# Editing a nanobody against the ribonuclease VapC

The surface that this nanobody covered on VapC, a ribonuclease from Acidobacteriota, was a patchwork of helices and loops. It offered a nonpolar patch of leucine, isoleucine, valine and tyrosine, several arginines and aspartates, and exposed backbone available for hydrogen bonding.

The target sequence: MILPDVNILLYAHDENSEFHAVASAWLKSVLSTEQVFFSWHTITGFLRIITNHRVSANPLTIVQAVEIVESWLEPDNSHLISLEKKNWPLFSAMLTDGQASGNLVMDAHLAAMAASSGAILASTDRDFLRFSGIKVINPIKDVN

The starting nanobody, 112 residues long: EVQLVESGGGLVQAGGSLRLSCVASGITVYDNVMAWYRQPPGNERDWVATIMPGAIFYADSVKGRFTVSRDNAKNTLYLQMNSLEPEDTATYYCWDLDSEIWGQGTLVTVSS

Computed backbone of the complex, before any changes:
């Protein structure tokens, strides 16, 4: 079970990135072989960034970006998940134990989703090391 | 209120190096999606690089020569520019996605 962070998804869909080949191949493999989890936060973050003309020289149109997200959600092994009210104790513990204030709250939210679903969090962001009780991999750096 | 202040520009010879800074207030550089832009004299602003948690993206024209980094303690975004060419002459701006605020810019002039 894998929960991709937005940074991996962006690398997988930006042909100009030096990490595109590795991230794209990894995402294709995971989508065909694993149970894959997406959060609404990750999807909306992807859509906002990949369509922003001030983030890159050649942003995607919203139609192109929607088609990409549809391709992630089409497989039966793909799941769109969110935290429920019963998960508040887990999320609040991630926030306090991880000292996650401000924009780091979004990282704590993703960490809580990984913990509640039992998924491995796939991210290039080292900030996830602040959260205990989750497993994090970096597909770009070839760990595992 | 969000403010972005660029500094570190100046005159440098071709092949030289320069480090630009963008000091932010009202936002946290570490957690935000931020970009470097440049405006050559008489031209439109061109995208240079974008940084976000766990990811950095570069324009083809600067790959391998420019490096973006940040310092959380100083709330500062950096652009390290190496192997500078006359075509890198521009006013350099930092930009923040959430606020959509631009800095005032810092001029870099690369002489041959």
């Amino acid at each position: 079970m894998i929960l991709p962070d937005v940074n991996i998804l962006l690398y997988a869909h930006d042909e100009n990135s030096e990490f595109h080949a590795v991230a794209s191949a990894w995402l294709k493999s995971v989508l065909s072989t694993e149970q894959v989890f997406f959060s609404w936060h990750t999807i909306t973050g992807f859509l906002r960034i990949i369509t922003n003309h001030r983030v890159s020289a050649n942003p995607l149109t919203i139609v192109q970006a929607v088609e990409i997200v549809e391709s992630w959600l089409e497989p039966d092994n793909s799941h769109l998940i969110s935290l429920e009210k019963k998960n508040w104790p887990l999320f609040s513990a991630m926030l306090t134990d991880g000292q996650a204030s401000g924009n780091l709250v979004m990282d704590a939210h993703l960490a809580a989703m990984a913990a509640s679903s039992g998924a491995i969090l796939a991210s290039t962001d080292r900030d996830f090391l602040r959260f205990s009780g989750i497993k994090v991999i970096n597909p770009i750096k070839d760990v595992n | 209120e969000v403010q972005l202040v660029e500094s570190g520009g100046g005159l440098v010879q071709a092949g030289g190096s320069l480090r630009l800074s963008c000091v932010a207030s009202g936002i946290t550089v570490y957690d935000n999606v931020m970009a470097w832009y440049r405006q050559p004299p008489g031209n439109e602003r061109d995208w240079v690089a974008t940084i976000m948690p766990g990811a950095i993206f570069y324009a083809d024209s600067v790959k391998g020569r420019f490096t973006v980094s940040r310092d959380n303690a100083k709330n500062t975004l950096y652009l390290q520019m190496n192997s500078l060419e006359p075509e890198d002459t521009a006013t350099y701006y930092c930009w923040d996605l959430d606020s959509e605020i631009w800095g005032q810019g810092t001029l870099v002039t690369v002489s041959s």

Residues are numbered sequentially along each chain, with no antibody numbering scheme. All structures and outcomes here were computed, and none came from an assay. Each variant was built on the best design so far, called the baseline, and compared with it. CDR1, CDR2 and CDR3 are the nanobody's variable loops.

Variant 1. F57M replaced the binder's Phe57, a CDR2 ring that lay against target Leu10, Tyr11, Asp14 and Ser17. The predicted binding call was a large loss. The variant could not be placed reliably on the target, leaving no new contacts to read. A flexible methionine was probably a poor substitute for a broad, rigid ring.

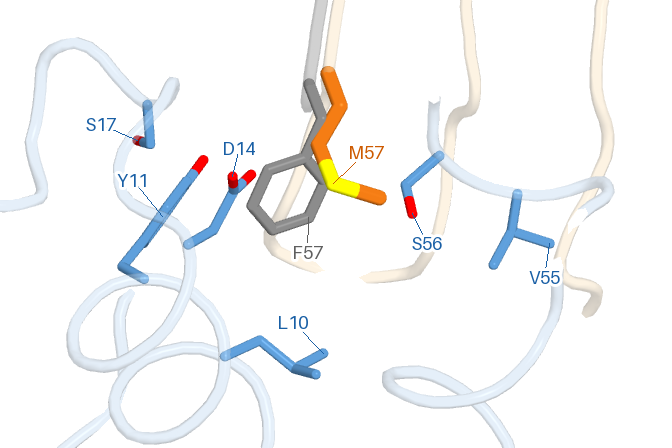
F57M near target Leu10, Tyr11, Asp14 and Ser17, with the old side chain gray, the new one orange and the target's residues blue. In every panel, a dashed line is a polar contact in that particular model; the text counts only contacts that most of the models share.

Variant 2. I56A and W95N came together. The binder's Ile56, in CDR2, hydrogen-bonded through its backbone to target Tyr11, while its Trp95, in CDR3, rested on target Arg54 and Val55. The pair seemed to help predicted binding and became the baseline. Ala56 kept the backbone bond, and Asn95 only grazed target Arg54. The binder's Asp96 and Leu97 gained backbone hydrogen bonds to that arginine, and Leu97 reached target Val55, although contacts with target Ser17, His53 and Asn103 were lost. Removing the bulky tryptophan may have let CDR3 settle closer, but neither edit was tested alone.

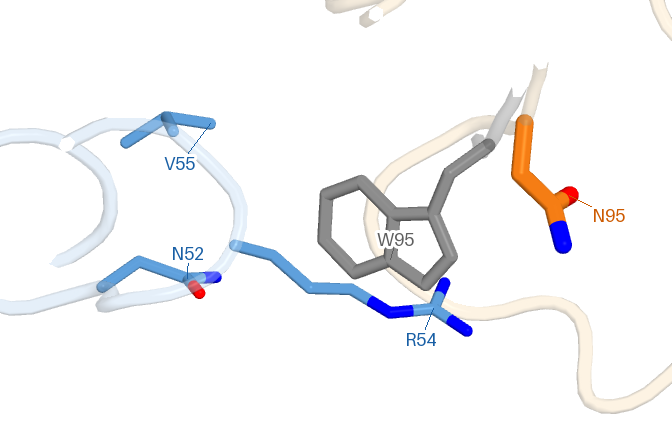
W95N beside target Asn52, Arg54 and Val55.

Variant 3. G54S added a side chain to the binder's Gly54, whose backbone hydrogen-bonded to target Thr124 from CDR2. Modelled binding deteriorated sharply against the baseline, and no dependable structure of the complex emerged. There may have been no room for serine, or the turn may have needed backbone angles that glycine adopts most easily.

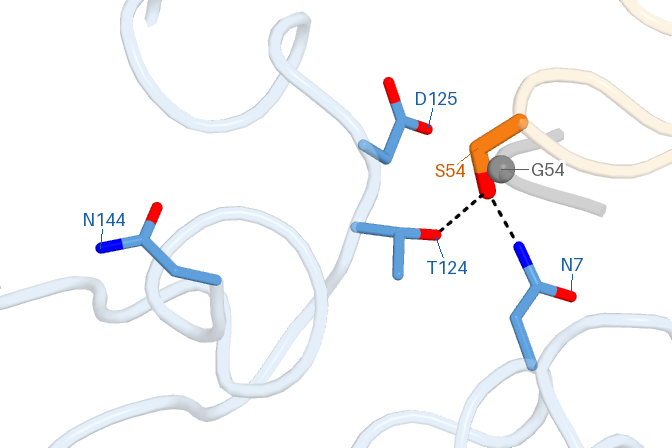
G54S with target Asn7, Thr124 and Asp125.

Variant 4. S99T added a methyl group to the binder's Ser99, a CDR3 residue whose backbone hydrogen-bonded to target Arg54 in the baseline. The edit was predicted to enhance affinity and was carried forward. Thr99 made the same bond, so the contacts did not explain the gain. One possibility is that the branched side chain steadied the loop.

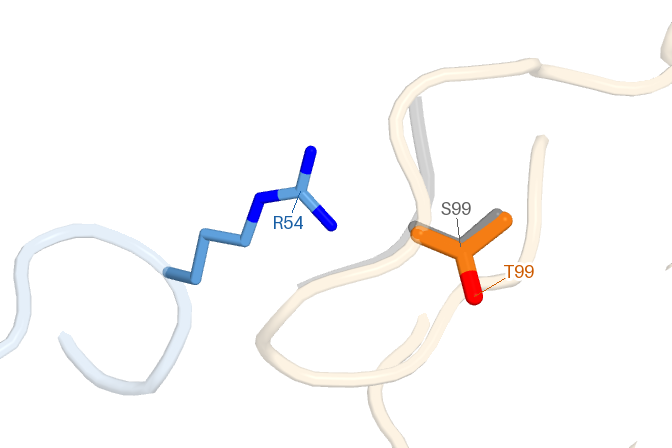
S99T next to target Arg54.

Variant 5. D31Y and A55R enlarged two binder residues. Asp31, in CDR1, sat against target Asn103 and Leu104 and made a backbone hydrogen bond to the former, while Ala55, in CDR2, leaned on target Tyr11. The computed call was a large loss of binding, with no trustworthy placement of the nanobody. Either bulky side chain could have crowded the interface, and their effects could not be separated.

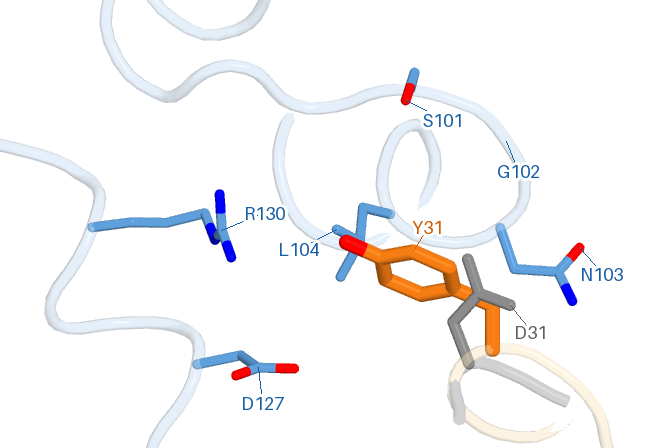
D31Y, with the variant laid onto the earlier design's pose, near target Asn103, Leu104, Asp127 and Arg130.

Variant 6. V33I lengthened the binder's Val33, a CDR1 residue that only brushed target Ile49 and Val55. In the prediction, the change seemed to hurt. Ile33 made fuller contact with target Ile49, which would ordinarily look favorable, so the contacts offered no explanation. The extra bulk may have disturbed the fit nearby.

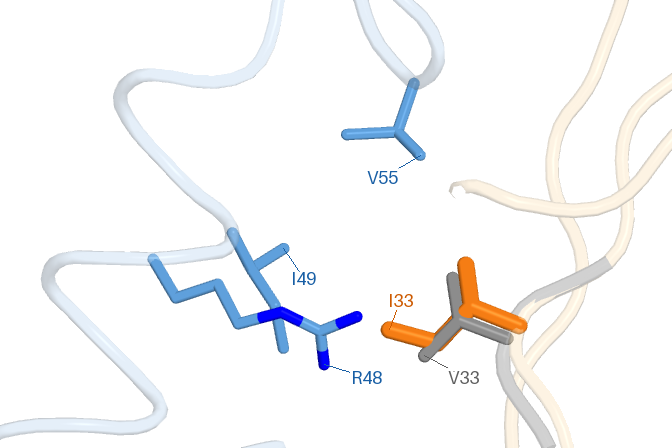
V33I among target Arg48, Ile49 and Val55.

Variant 7. T50S removed a methyl group from the binder's Thr50, in CDR2, which touched target Val55 and hydrogen-bonded to its backbone. Predicted binding held about steady, and the baseline kept threonine. Ser50 lost the packing but preserved the hydrogen bond, suggesting that the hydroxyl mattered more than the methyl.

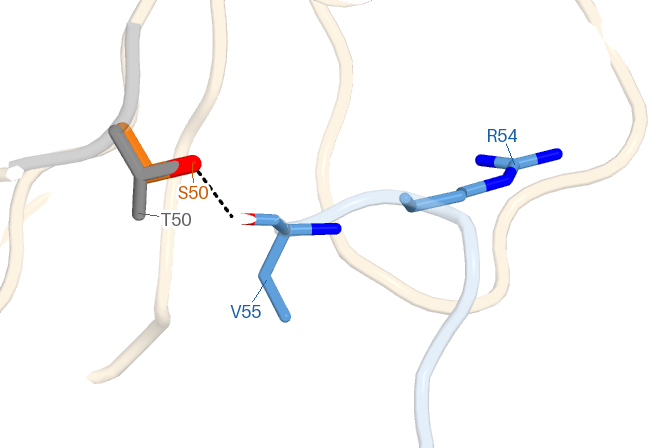
T50S beside target Arg54 and Val55.

Variant 8. P53H replaced the binder's Pro53, a CDR2 residue with a backbone hydrogen bond to target Asn7. The prediction marked the edit as affinity-reducing. His53 kept that bond and also met target Asp125 through packing and a hydrogen bond. The added contacts did not account for the loss, but proline's ring restricts the backbone and may have held the loop in a useful shape.

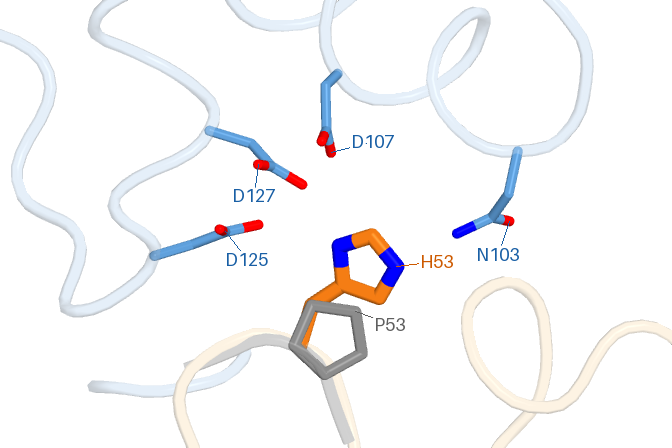
P53H with target Asn103, Asp107, Asp125 and Asp127.

Variant 9. D31G removed the side chain of the binder's Asp31, the CDR1 residue lying against target Asn103 and Leu104. The predicted binding call was a gain, and the edit joined the baseline. Gly31 had only faint contact with target Asn103, but the neighboring binder residue, Tyr30, gained a hydrogen bond to target Arg130. Asp31 had been close to target Asp127 in the starting design, so removing it plausibly relieved repulsion between negative charges. Glycine may also have let the loop adjust.

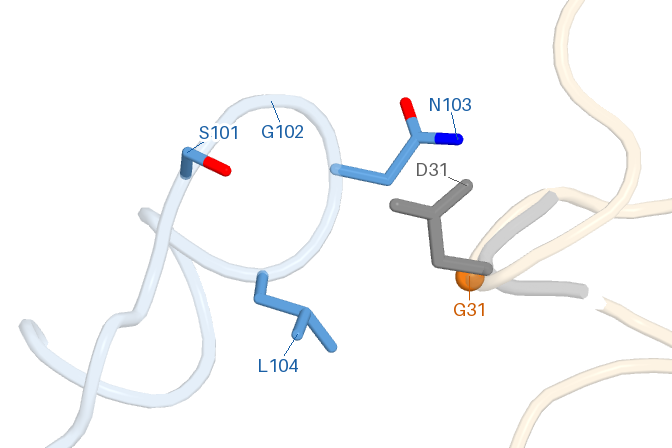
D31G near target Ser101, Gly102, Asn103 and Leu104.

Variant 10. A55E put an acid in place of the binder's Ala55, which rested on target Tyr11. The change seemed to hurt computed binding badly, and the position of the nanobody became uncertain. Glutamate may have been too large or too polar for a snug spot against a ring. That reading also fitted the earlier variant with arginine here, although that one carried a second edit.

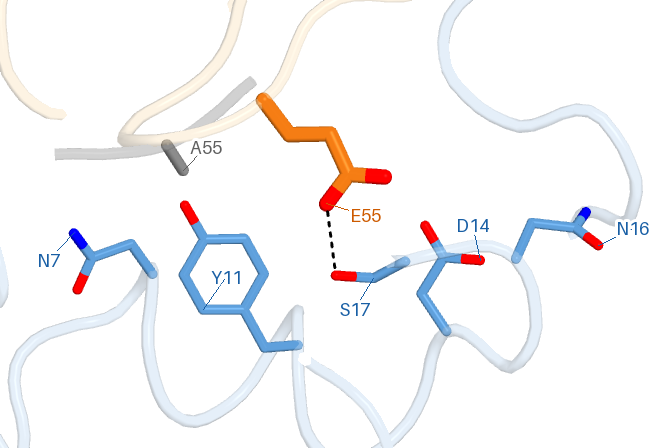
A55E with target Asn7, Tyr11, Asp14, Asn16 and Ser17.

Variant 11. T28L and A56M introduced two larger nonpolar side chains. The binder's Thr28, in CDR1, scarcely reached target Asn103, and its Ala56 made a backbone hydrogen bond to target Tyr11. Modelled binding stayed roughly level with the baseline, and neither edit was kept. Leu28 gained a backbone hydrogen bond to target Asn103 and Met56 retained the one to Tyr11, while the binder's Leu97 lost its bond to target Arg54. These shifts may have cancelled out, or both side chains may have mattered little.

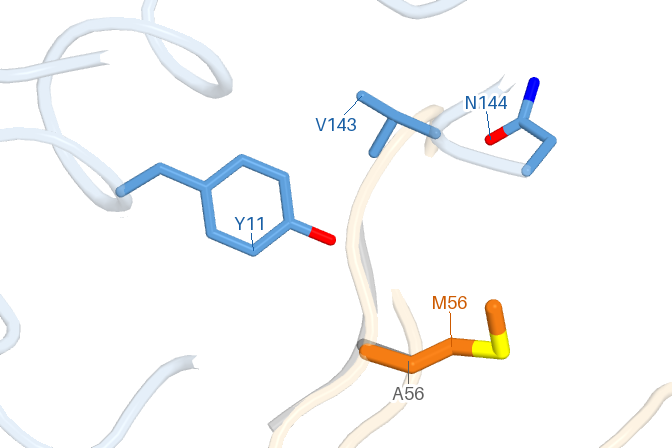
A56M near target Tyr11, Val143 and Asn144.

Variant 12. P53R placed a long, positive side chain at the binder's Pro53, whose backbone bonded to target Asn7. The edit was predicted to reduce affinity. Arg53 kept that bond, formed a salt bridge with target Asp107, hydrogen-bonded to the backbone of target Asn103 and lay against target Asp125. Meanwhile, the binder's Tyr30 lost its hydrogen bonds to target Asn103 and Arg130. As with histidine, new contacts apparently could not make up for giving up proline.

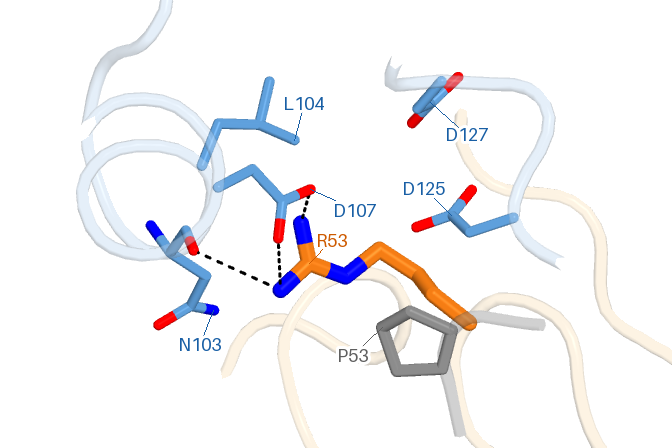
P53R among target Asn103, Leu104, Asp107, Asp125 and Asp127.

Variant 13. T50D brought a carboxylate to the binder's position 50, where threonine touched target Val55 and hydrogen-bonded to its backbone. The computed binding call was a large loss, and no reliable complex was found. Threonine and serine can both donate a hydrogen bond, whereas charged aspartate cannot. Burying its charge against the target's loop was probably costly as well.

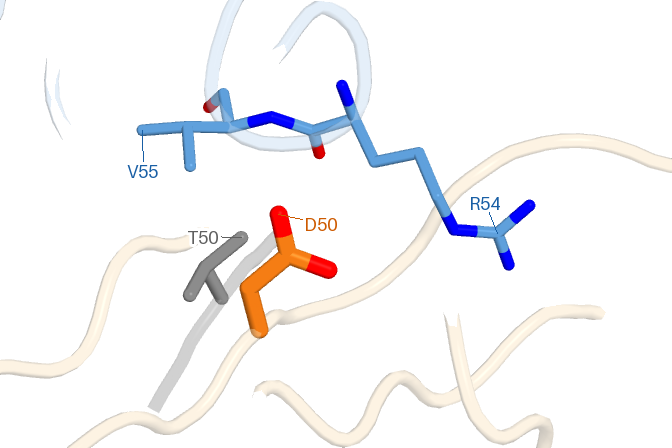
T50D beside target Arg54 and Val55.

Variant 14. Y30H gave the binder's Tyr30 a smaller ring. This CDR1 tyrosine lay on target Leu104 and Asp127, hydrogen-bonded to Asp127 and Arg130, and used its backbone to bond to target Asn103. The change seemed to do little to predicted binding, and tyrosine stayed. His30 kept everything except the bond to target Arg130, which suggested that this bond was dispensable and unlikely to explain the gain from D31G by itself.

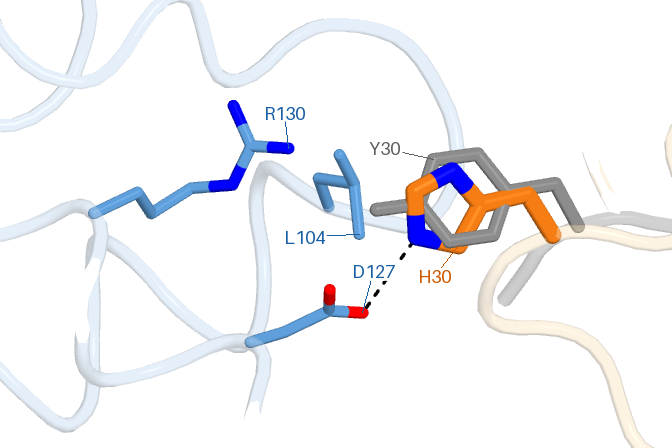
Y30H with target Leu104, Asp127 and Arg130.

Variant 15. G31T and V33L enlarged two CDR1 residues of the binder: Gly31, which skimmed target Asn103, and Val33, which lightly touched target Ile49 and Val55. Predicted binding fell far below the baseline. Thr31 pressed against target Asn103 and Leu104 and hydrogen-bonded to the former, while Leu33 met target Ile49. The binder's Asn32 and Trp47 also gained contacts, but its Tyr30 lost hydrogen bonds to target Asn103 and Arg130, and its Thr50 lost the one to target Val55. Added bulk may have shifted the nanobody on the surface, though neither edit could be blamed alone.

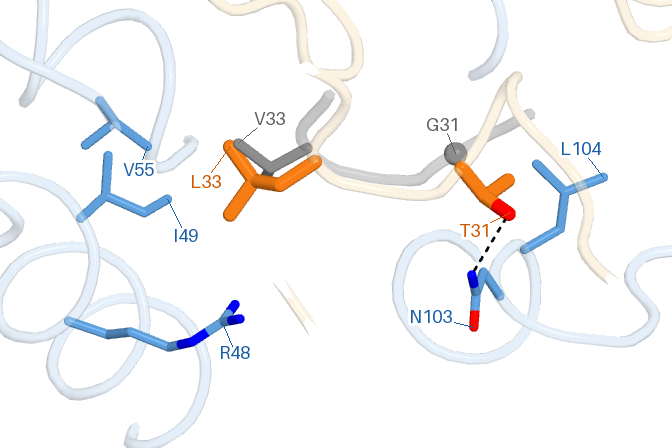
G31T and V33L near target Arg48, Ile49, Val55, Asn103 and Leu104.

The best design overall was variant 9, which carried D31G, I56A, W95N and S99T. It was predicted to bind far better than the starting nanobody, and its interface was modelled with confidence.

Its sequence: EVQLVESGGGLVQAGGSLRLSCVASGITVYGNVMAWYRQPPGNERDWVATIMPGAAFYADSVKGRFTVSRDNAKNTLYLQMNSLEPEDTATYYCNDLDTEIWGQGTLVTVSS

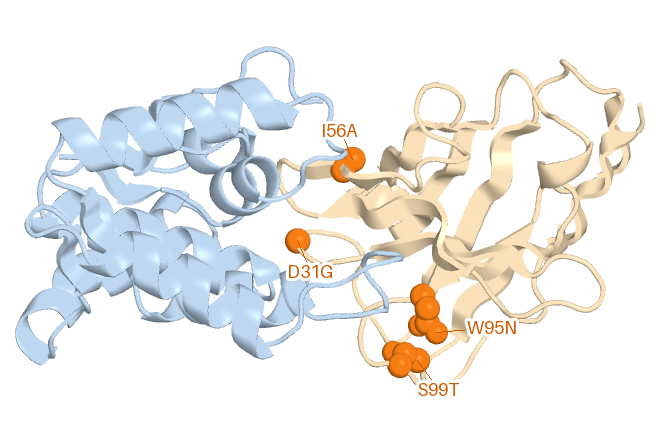
The whole final complex, with the target pale blue, the binder pale orange and the side chains that differ from the start as orange spheres.

What did this target want from a binder? The predictions favored a closely fitted CDR2, with a small hydroxyl side chain at binder position 50 for the backbone of target Val55, proline at 53, glycine at 54, and a small alanine at 55 and an aromatic ring at 57 against target Tyr11. Binder position 56 bonded through its backbone and appeared more tolerant. In CDR1, they favored a hydrogen-bonding ring at 30, tyrosine or histidine, facing target Leu104 and Asp127, with glycine at 31 and valine at 33.

In the favored CDR3, the backbone of binder residues 96, 97 and 99 engaged target Arg54. Threonine was preferred to serine at 99, and asparagine at 95 did well when introduced with alanine at 56. The binder's Asp98 formed a salt bridge with target Arg48, its Met52 covered target Leu10 and Ile49, and its framework Tyr37 and Trp47 held the target loop around Arg54 and Val55, though none of these four was varied.

The predictions argued against acids at binder positions 31, 50 and 55, extra bulk at 33 and 54, and giving up the proline at 53 or the ring at 57. Added contacts were a poor guide on this surface, since several variants made new ones and were still predicted to bind less well.